User: The target is a carboxymuconolactone decarboxylase-like domain-containing protein.

Its sequence: MNEEKETCQVKQETAAGNREKLSIYENESIRSNIEQLTIELSEQKEFNHFILDEKQKAISTLSSLITKGNCDEELKTHFEQALHIGLSVIEIMEIIKHCTKVAGFPHSINALFIFQNLLDENK

The starting nanobody, numbered sequentially along the chain: EVKLVESGGGLVQPGGSLRLSCAASGSISSLYLIGWYRQTPGKQRDLVADITIEGFKFYGDSVKGRFTISRDNTKNTVYLQMNSLKPEDTAVYYCYGRTNDFVEYWGQGTQVTVSS

Computed backbone of the complex, before any changes:
Amino acid sequence: MNEEKETCQVKQETAAGNREKLSIYENESIRSNIEQLTIELSEQKEFNHFILDEKQKAISTLSSLITKGNCDEELKTHFEQALHIGLSVIEIMEIIKHCTKVAGFPHSINALFIFQNLLDENK
Amino acid sequence: EVKLVESGGGLVQPGGSLRLSCAASGSISSLYLIGWYRQTPGKQRDLVADITIEGFKFYGDSVKGRFTISRDNTKNTVYLQMNSLKPEDTAVYYCYGRTNDFVEYWGQGTQVTVSS
């Protein structure tokens, strides 16, 4: 009778409540996966399998570097890799623009300057 | 469906030059990028150079500054100008194309031999 546990699970329903009431086996699998990831992060292991595809990983990496700031050379490298993977110039500009809400205007304008210089050098 | 056909390989002395050509049959515009990989026996294929549909060029570290990739959309052809060739450049060179959905196309390969 853990009524507070079940109440908390119901309160955690947000976009798809049926999914959050999935079987107890799926909740235990998620907890086990979280514990394993925590261990892997603490051990600084390399990760070599993702459900995310290469473009999705590139978007995540660019967003992180733009928001972090002070990563000019690494950000340039990842812009190059994103173009090579298949993100278009327009898509990368949209990533920079989208990050403004989180990273603020100064980080976004810095990222845009780095990207513009990269495009000029590659031409 | 895209088919890629290489030409221009051969034997050359160290310091010499070669120009490889890759003719694409079908629509080259369906490829996000096209270029070359090379392979020596017992090793994986390594990027030599490729060019995206937007015109961005990428080079392997060992060939940067010596090799130049270009494309002629009117002839559906991509060129690799190889200058200052070294014995380490000896390999089979494969034309390679990739769609934005990561469908890959490979040519038959052409031998480049740089004889010391």
């Amino acid at each position: 009778m853990n009524e507070e546990k079940e109440t908390c699970q119901v309160k955690q329903e947000t976009a798809a409540g049926n999914r959050e009431k999935l079987s107890i086996y799926e909740n235990e699998s998620i907890r086990s996966n979280i514990e394993q990831l925590t261990i892997e992060l603490s051990e600084q292991k390399e990760f070599n399998h993702f459900i995310l595809d290469e473009k999705q990983k590139a978007i995540s990496t660019l967003s992180s570097l733009i928001t972090k700031g002070n990563c000019d050379e690494e950000l340039k490298t990842h812009f190059e890799q994103a173009l090579h993977i298949g993100l278009s110039v327009i898509e990368i500009m949209e990533i920079i623009k989208h990050c403004t809400k989180v990273a603020g205007f100064p980080h976004s304008i810095n990222a845009l300057f780095i990207f513009q210089n990269l495009l000029d050098e590659n031409k | 469906e895209v088919k890629l056909v290489e030409s221009g390989g051969g034997l050359v002395q160290p310091g010499g030059s070669l120009r490889l050509s890759c003719a694409a049959s079908g629509s080259i515009s369906s490829l996000y990028l096209i270029g070359w990989y090379r392979q020596t026996p017992g090793k994986q294929r390594d990027l030599v150079a490729d060019i995206t549909i937007e015109g961005f060029k990428f080079y392997g570290d060992s060939v940067k500054g010596r090799f130049t990739i270009s494309r002629d959309n009117t002839k559906n052809t991509v060129y690799l100008q190889m200058n200052s060739l070294k014995p380490e450049d000896t390999a089979v060179y494969y034309c390679y194309g990739r769609t934005n959905d990561f469908v890959e196309y490979w040519g038959q390969g052409t031998q480049v031999t740089v004889s010391s």

Model: All structures and binding changes here are computed predictions, with nothing measured in the lab.

User: The binder's Lys57, in CDR2, hydrogen-bonds through its backbone to target Asn122. Is K57L likely to reinforce the interaction?

Model: No, predicted binding stays about as it is, and the starting design remains the parent. Leu57 makes the same bond, probably because a backbone contact asks little of the side chain.

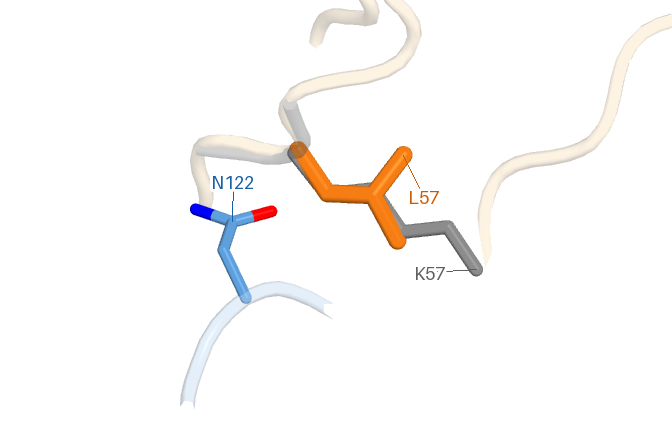
K57L beside target Asn122, with the old side chain in gray, the new one in orange and the target in blue. These views use one predicted model apiece and draw its polar contacts as dashes; the text counts only contacts that most of the models share.

User: In CDR3, binder Arg98 hydrogen-bonds to the backbone of target His84 and Ile85. What verdict would you give R98H?

Model: Unfavourable; predicted binding goes down sharply, so Arg98 stays. The variant cannot be placed reliably on the target. Arginine suits the exposed carbonyls at the end of a helix, and histidine is probably too short to reach them.

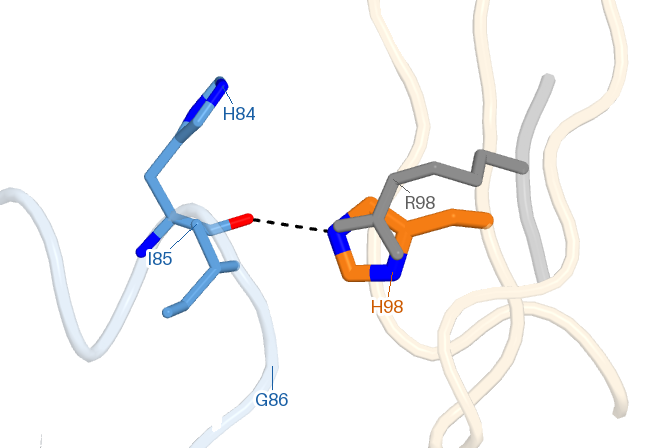
R98H with target His84, Ile85 and Gly86.

User: Binder Tyr32, in CDR1, hydrogen-bonds to the backbone of target Leu83 and rests against Gly86. Does binding get worse or better with Y32D?

Model: Most likely neither, by the prediction, and the parent is unchanged. Asp32 only grazes target Ile85 and Gly86, but binder Glu54 gains a hydrogen bond to the backbone of target Val89, and binder Arg98 settles against Ile85. Those gains may offset the lost ring.

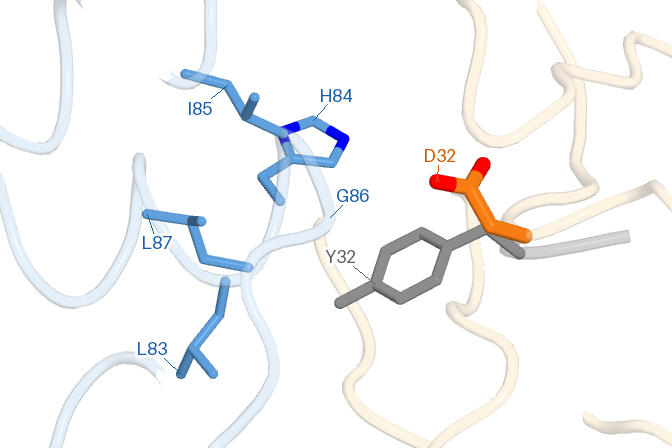
Y32D along the target stretch from Leu83 to Leu87.

User: Binder Lys57 has its backbone bond to target Asn122, while Asn100 in CDR3 hydrogen-bonds to target Lys55 through both backbone and side chain. What's the verdict on K57Y with N100Y?

Model: Unfavourable, with much weaker predicted binding and no dependable bound structure. Neither mutation is kept. Since position 57 tolerates leucine, suspicion falls on the bulky ring replacing Asn100, but the pair does not separate the effects.

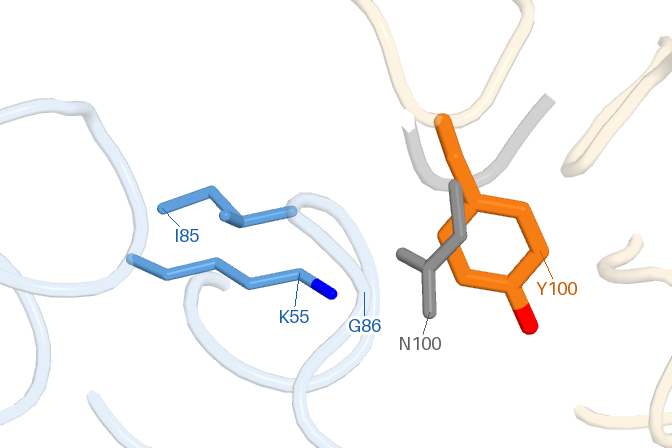
N100Y near target Lys55, Ile85 and Gly86.

User: Phe56 in the binder's CDR2 lies against target Leu83, Val89, Leu119 and Asn122. What happens to binding if we go with F56R?

Model: It is predicted to get far weaker, so Phe56 stays. No trustworthy complex emerges, plausibly because a charged side chain is a poor match for this largely hydrophobic patch.

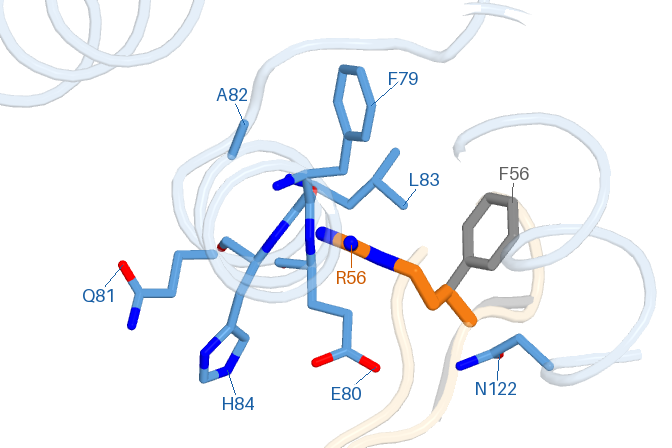
F56R laid onto the parent's pose, near target Glu80, Leu83, His84 and Asn122.

User: Does F56L, which changes the same ring on that patch, outperform the parent at binding?

Model: No, it is predicted to underperform badly and is dropped. Its placement on the target is uncertain. Hydrophobicity alone seems insufficient, and the patch may need phenylalanine's broad, flat shape.

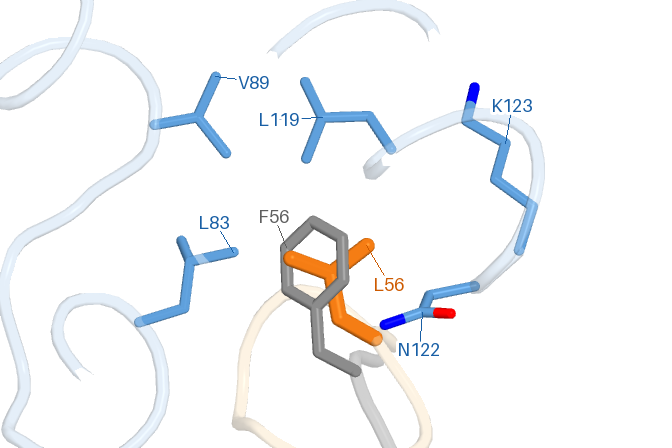
F56L among target Leu83, Val89, Leu119 and Asn122.

User: Binder Phe58, also in CDR2, covers Glu80, Leu83 and His84 on a target helix. Is F58P likely to reinforce the interaction?

Model: No, the prediction has it severely undermined, and Phe58 stays. There is no reliable structure to inspect, but proline cannot cover the helix as a phenyl ring does, and it may also distort the binder's strand.

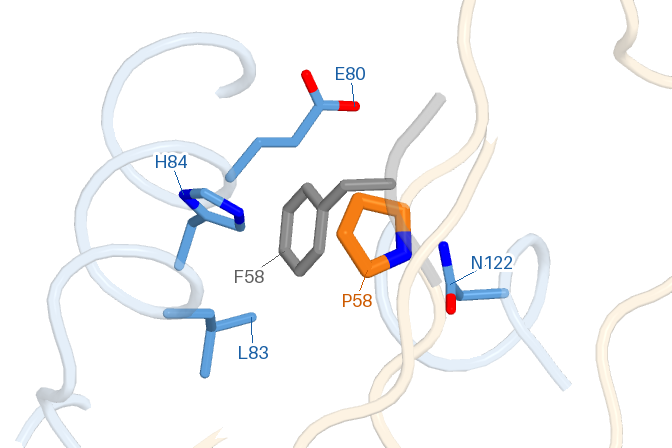
F58P facing target Glu80, Leu83 and His84.

User: Binder Thr52 in CDR2 just brushes target Leu83, and Phe102 in CDR3 leans on target Ile85. What verdict would you give T52S with F102R?

Model: Unfavourable; modelled binding falls steeply, with no settled docking, and the parent stands. Losing threonine's methyl group could matter, as could a new positive charge near target Lys55. Neither is tested alone.

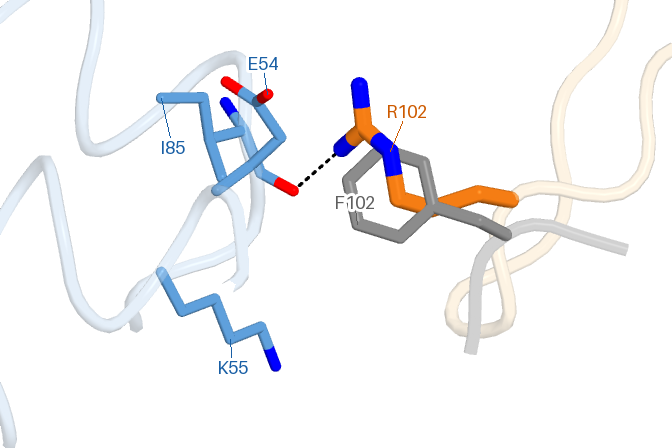
F102R with the target's Glu54, Lys55 and Ile85.

User: Binder Asp50 in CDR2 touches and hydrogen-bonds to target His84, while binder Phe102 contacts target Ile85. Does binding get worse or better with D50E plus F102D?

Model: Far better, according to the prediction, and this variant becomes the parent. Glu50 keeps the hydrogen bond to His84, while Asp102 has no consistent target contact. Binder Tyr32 now presses against target Leu83 and bonds to the backbone of Leu87. Binder Glu54 bonds to the backbone of target Val89, though binder Phe56 loses its contact with that valine. The longer glutamate may let the nanobody seat differently, but the credit belongs to the pair.

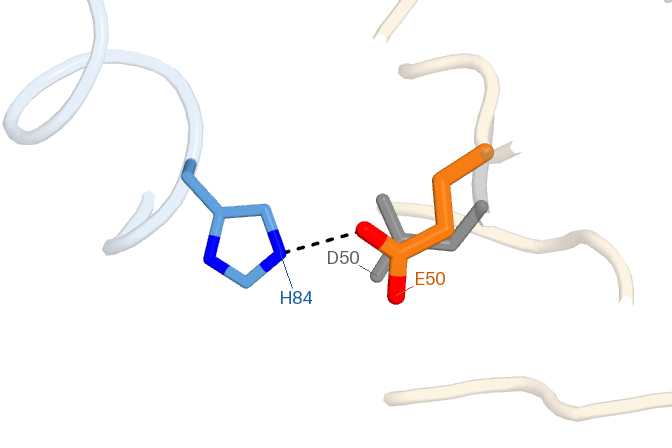
D50E beside target His84.

User: Binder Tyr32 now bonds to the backbone of target Leu83 and Leu87 and lies against Leu83 and Gly86. What's the verdict on Y32T?

Model: Unfavourable, with far weaker predicted binding, so it is not kept. No convincing bound arrangement appears. Aspartate is tolerated here in the starting design, so either the new parent depends more on the ring or threonine's branched shape fits poorly.

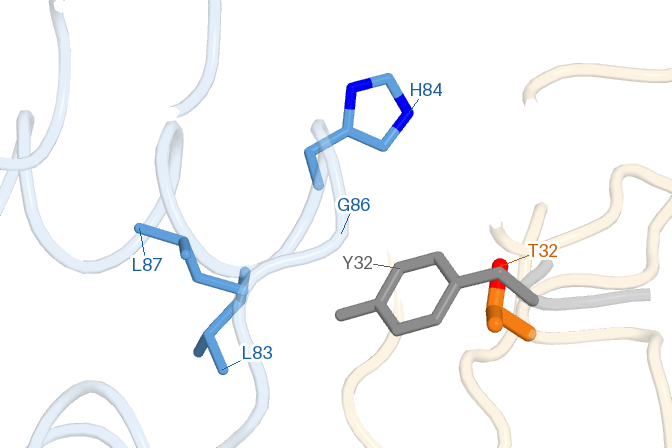
Y32T near target Leu83, His84, Gly86 and Leu87.

User: What happens to binding if that same tyrosine, on target Leu83 and Gly86, takes the mutation Y32W?

Model: It improves in the prediction, and Trp32 joins Glu50 and Asp102 in the parent. Trp32 bonds to the backbone of target Leu83, though no longer to Leu87, and spreads across Leu83, Gly86, Leu87 and Ser88. Binder Asn100 also gains a bond to the backbone of Gly86. The larger indole probably covers this target loop better while still donating a hydrogen bond.

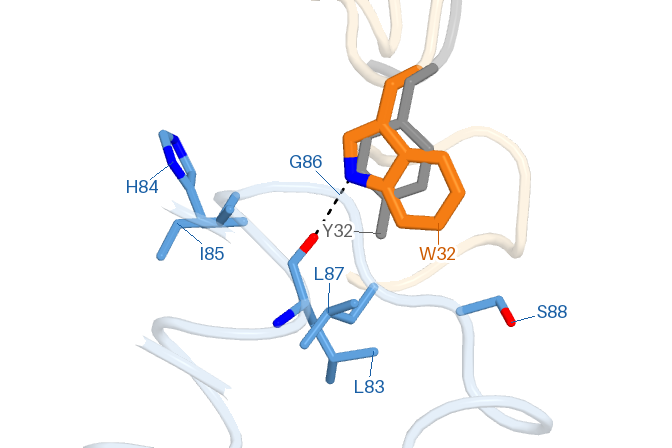
Y32W along the target stretch from Leu83 to Ser88.

User: Binder Thr52 makes only glancing contact with target Leu83. Does the T52Y variant outperform the parent?

Model: No, its predicted binding is far poorer, and Thr52 stays. The variant finds no clear position on the target. A light contact need not mean spare room, and tyrosine may crowd the neighbouring interface residues.

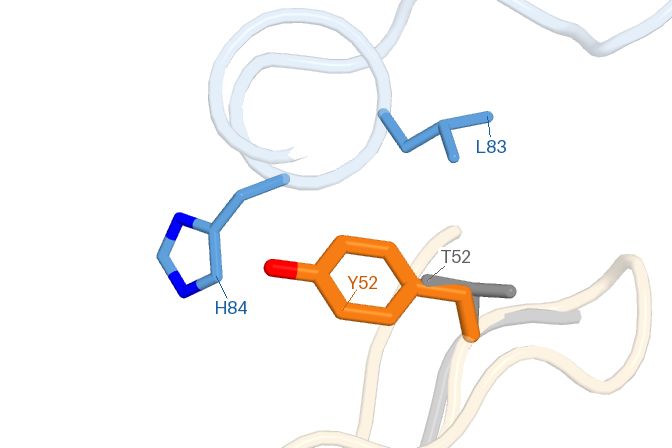
T52Y laid onto the parent's pose, beside target Leu83 and His84.

User: In this parent, binder Phe56 contacts target Glu80, Leu83, Leu118, Leu119 and Asn122. Is F56L likely to reinforce the interaction here?

Model: No, it is again predicted to undermine it greatly, and is dropped. Leu56 reaches Leu83, Leu119 and Asn122 but misses Glu80 and Leu118. Binder Trp32 loses its packing against target Leu83, as does binder Phe58 against His84. Binder Lys57 shifts to bond with the backbone of target Asn122 and touch Lys123. The smaller side chain seems to unsettle its neighbours too.

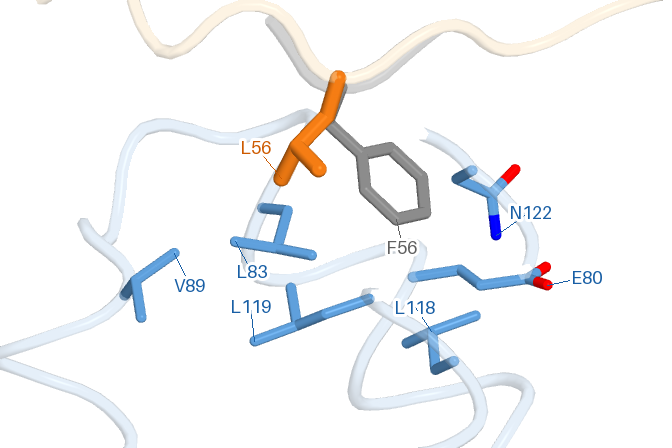
F56L among target Glu80, Leu83, Leu118, Leu119 and Asn122.

User: Binder Trp32 covers the target loop around Gly86, and binder Phe56 sits on the patch around target Leu119. What verdict would you give W32Y with F56Y?

Model: Unfavourable; computed binding drops a long way, without a credible complex, and the parent stands. W32Y undoes the earlier gain, but the previous parent docks with Tyr32 and differs from this variant only at position 56. That points to Tyr56, whose hydroxyl may be costly to bury among leucines.

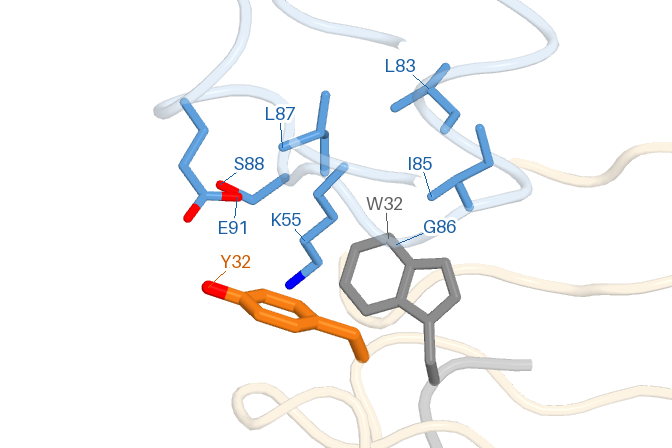
W32Y near target Leu83, Gly86, Leu87 and Ser88.

User: Binder Gly55 skims target Asn122, next to Phe56 on its hydrophobic patch. Does binding get worse or better with G55S plus F56M?

Model: Much worse is the prediction, so neither is kept. Ser55 still only skims Asn122, and Met56 touches target Leu83, Leu119 and Asn122 while missing Glu80 and Leu118. The resemblance to Leu56 suggests the missing ring matters, although replacing glycine could also strain the CDR2 turn.

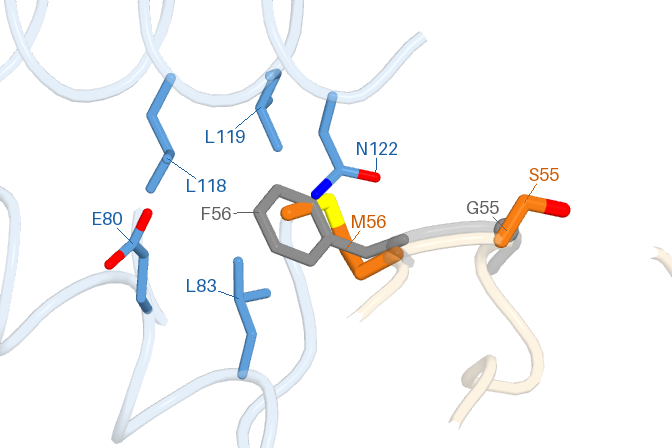
F56M and G55S with target Glu80, Leu83, Leu118, Leu119 and Asn122.

User: Binder Trp32 spans target Leu83 and Gly86 to Ser88. Binder Glu54 touches target Ser88 and Val89 and bonds to the latter's backbone. What's the verdict on W32H with E54D?

Model: Unfavourable, with weaker predicted binding; the parent stays. His32 keeps the backbone bond to Leu83 but lies against only Gly86. Asp54 keeps its hold on Val89 but leaves Ser88, and binder Asn100 loses its bond to Gly86. Both replacements are smaller, so reduced coverage of the loop is a plausible cause, with either contributing.

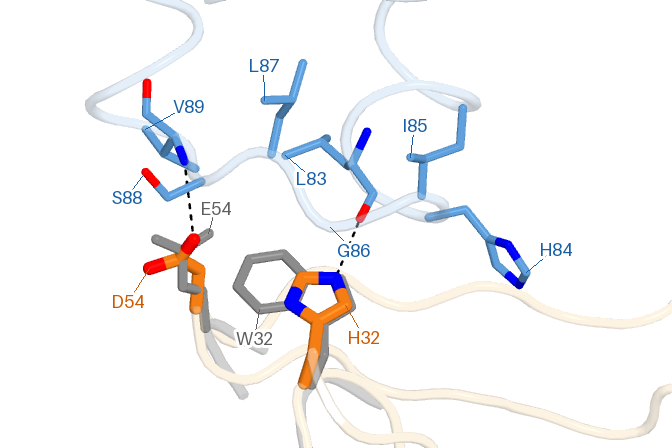
W32H and E54D along the target stretch from Leu83 to Val89.

User: Binder Asn100 hydrogen-bonds to target Lys55 and the backbone of Gly86. What happens to binding if we go with N100D?

Model: It is expected to get far weaker, so Asn100 stays. The bound geometry is unresolved. Although an acid might seem suited to lysine, aspartate lacks asparagine's amide donor and may be repelled by the Gly86 carbonyl.

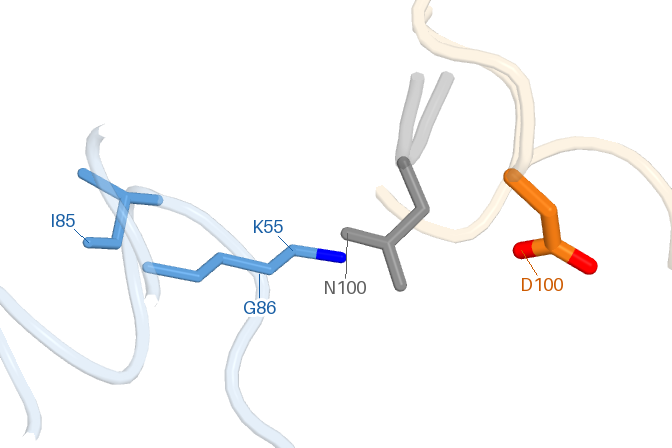
N100D beside target Lys55, Ile85 and Gly86.

User: Binder Leu33 in CDR1 rests on target His84, and binder Asn100 links target Lys55 and Gly86. Does L33F with N100T outperform the parent?

Model: No, it underperforms by a wide margin in predicted binding and is dropped. Phe33 reaches target His84, Ile85 and Gly86, but Thr100 hardly meets Lys55. Binder Trp32 also loses its bond to target Leu83 and its packing against Leu83 and Gly86. The new ring may displace Trp32 while threonine gives up the amide's bonds, and their shares are unclear.

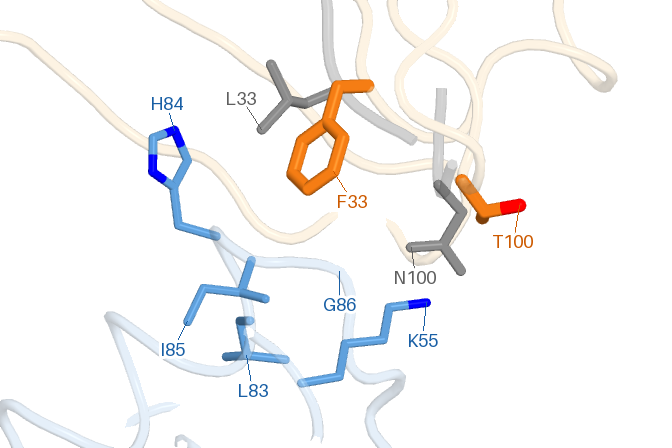
L33F and N100T with target Lys55 and Leu83 to Gly86.

User: Starting from those same contacts with target His84, Lys55 and Gly86, is L33S with N100Y likely to reinforce the interaction?

Model: No, it is predicted to be heavily undermined, and the parent stands. The complex is too uncertain for contacts to explain why. Serine may leave a gap over His84, and tyrosine may not fit where the small amide sits.

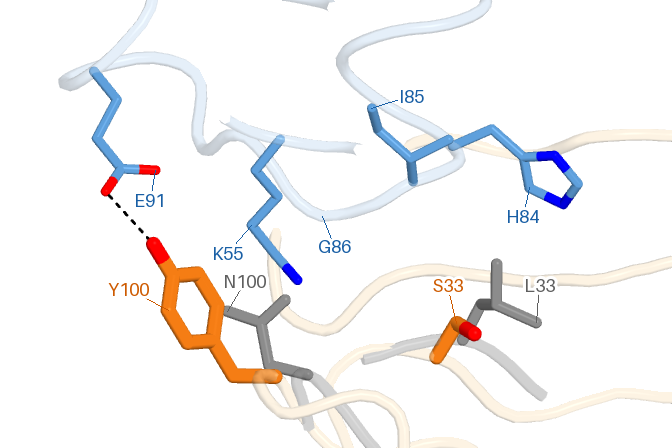
N100Y and L33S near target Lys55, His84, Ile85 and Gly86.

User: Which design comes out best overall?

Model: The one carrying D50E, F102D and Y32W: EVKLVESGGGLVQPGGSLRLSCAASGSISSLWLIGWYRQTPGKQRDLVAEITIEGFKFYGDSVKGRFTISRDNTKNTVYLQMNSLKPEDTAVYYCYGRTNDDVEYWGQGTQVTVSS

Its predicted binding is far better than the starting design's, with moderate confidence in the modelled interface.

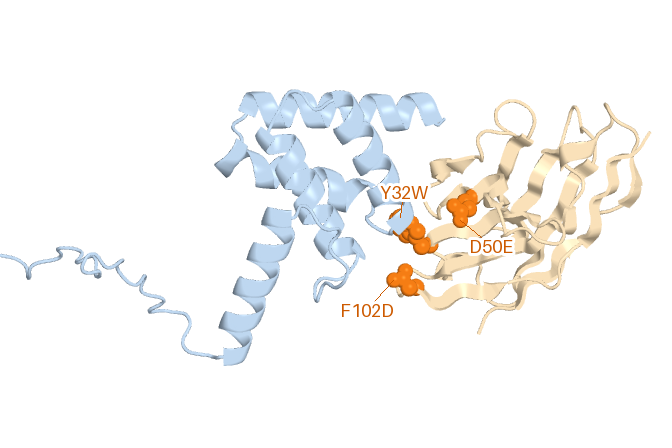
The final complex, with the target in pale blue, the binder in pale orange and the side chains changed from the start as orange spheres.

User: What does this target want from a binder?

Model: The predictions favour aromatic cover and hydrogen bonds around the target's helix end and loop, from Leu83 to Val89. On the binder, tryptophan does best of the residues tried at 32, covering the loop and bonding to its neighbouring backbone. Phe56 suits the patch formed by target Leu83, Leu118 and Leu119, and Phe58 covers the helix, though only proline is tried in its place.

Among the binder's polar residues, the predictions favour Arg98 for reaching the target backbone and Asn100 for linking target Lys55 and Gly86. Glu50, bonded to target His84, is favoured together with Asp102, while Glu54 meets target Ser88 and Val89. Position 57 contributes through its backbone and accepts leucine.

The changes to avoid are replacing Phe56, even with another hydrophobic residue, shortening Arg98, giving up the amide at 100, and putting threonine at 32, a bulky ring at 52 or proline at 58.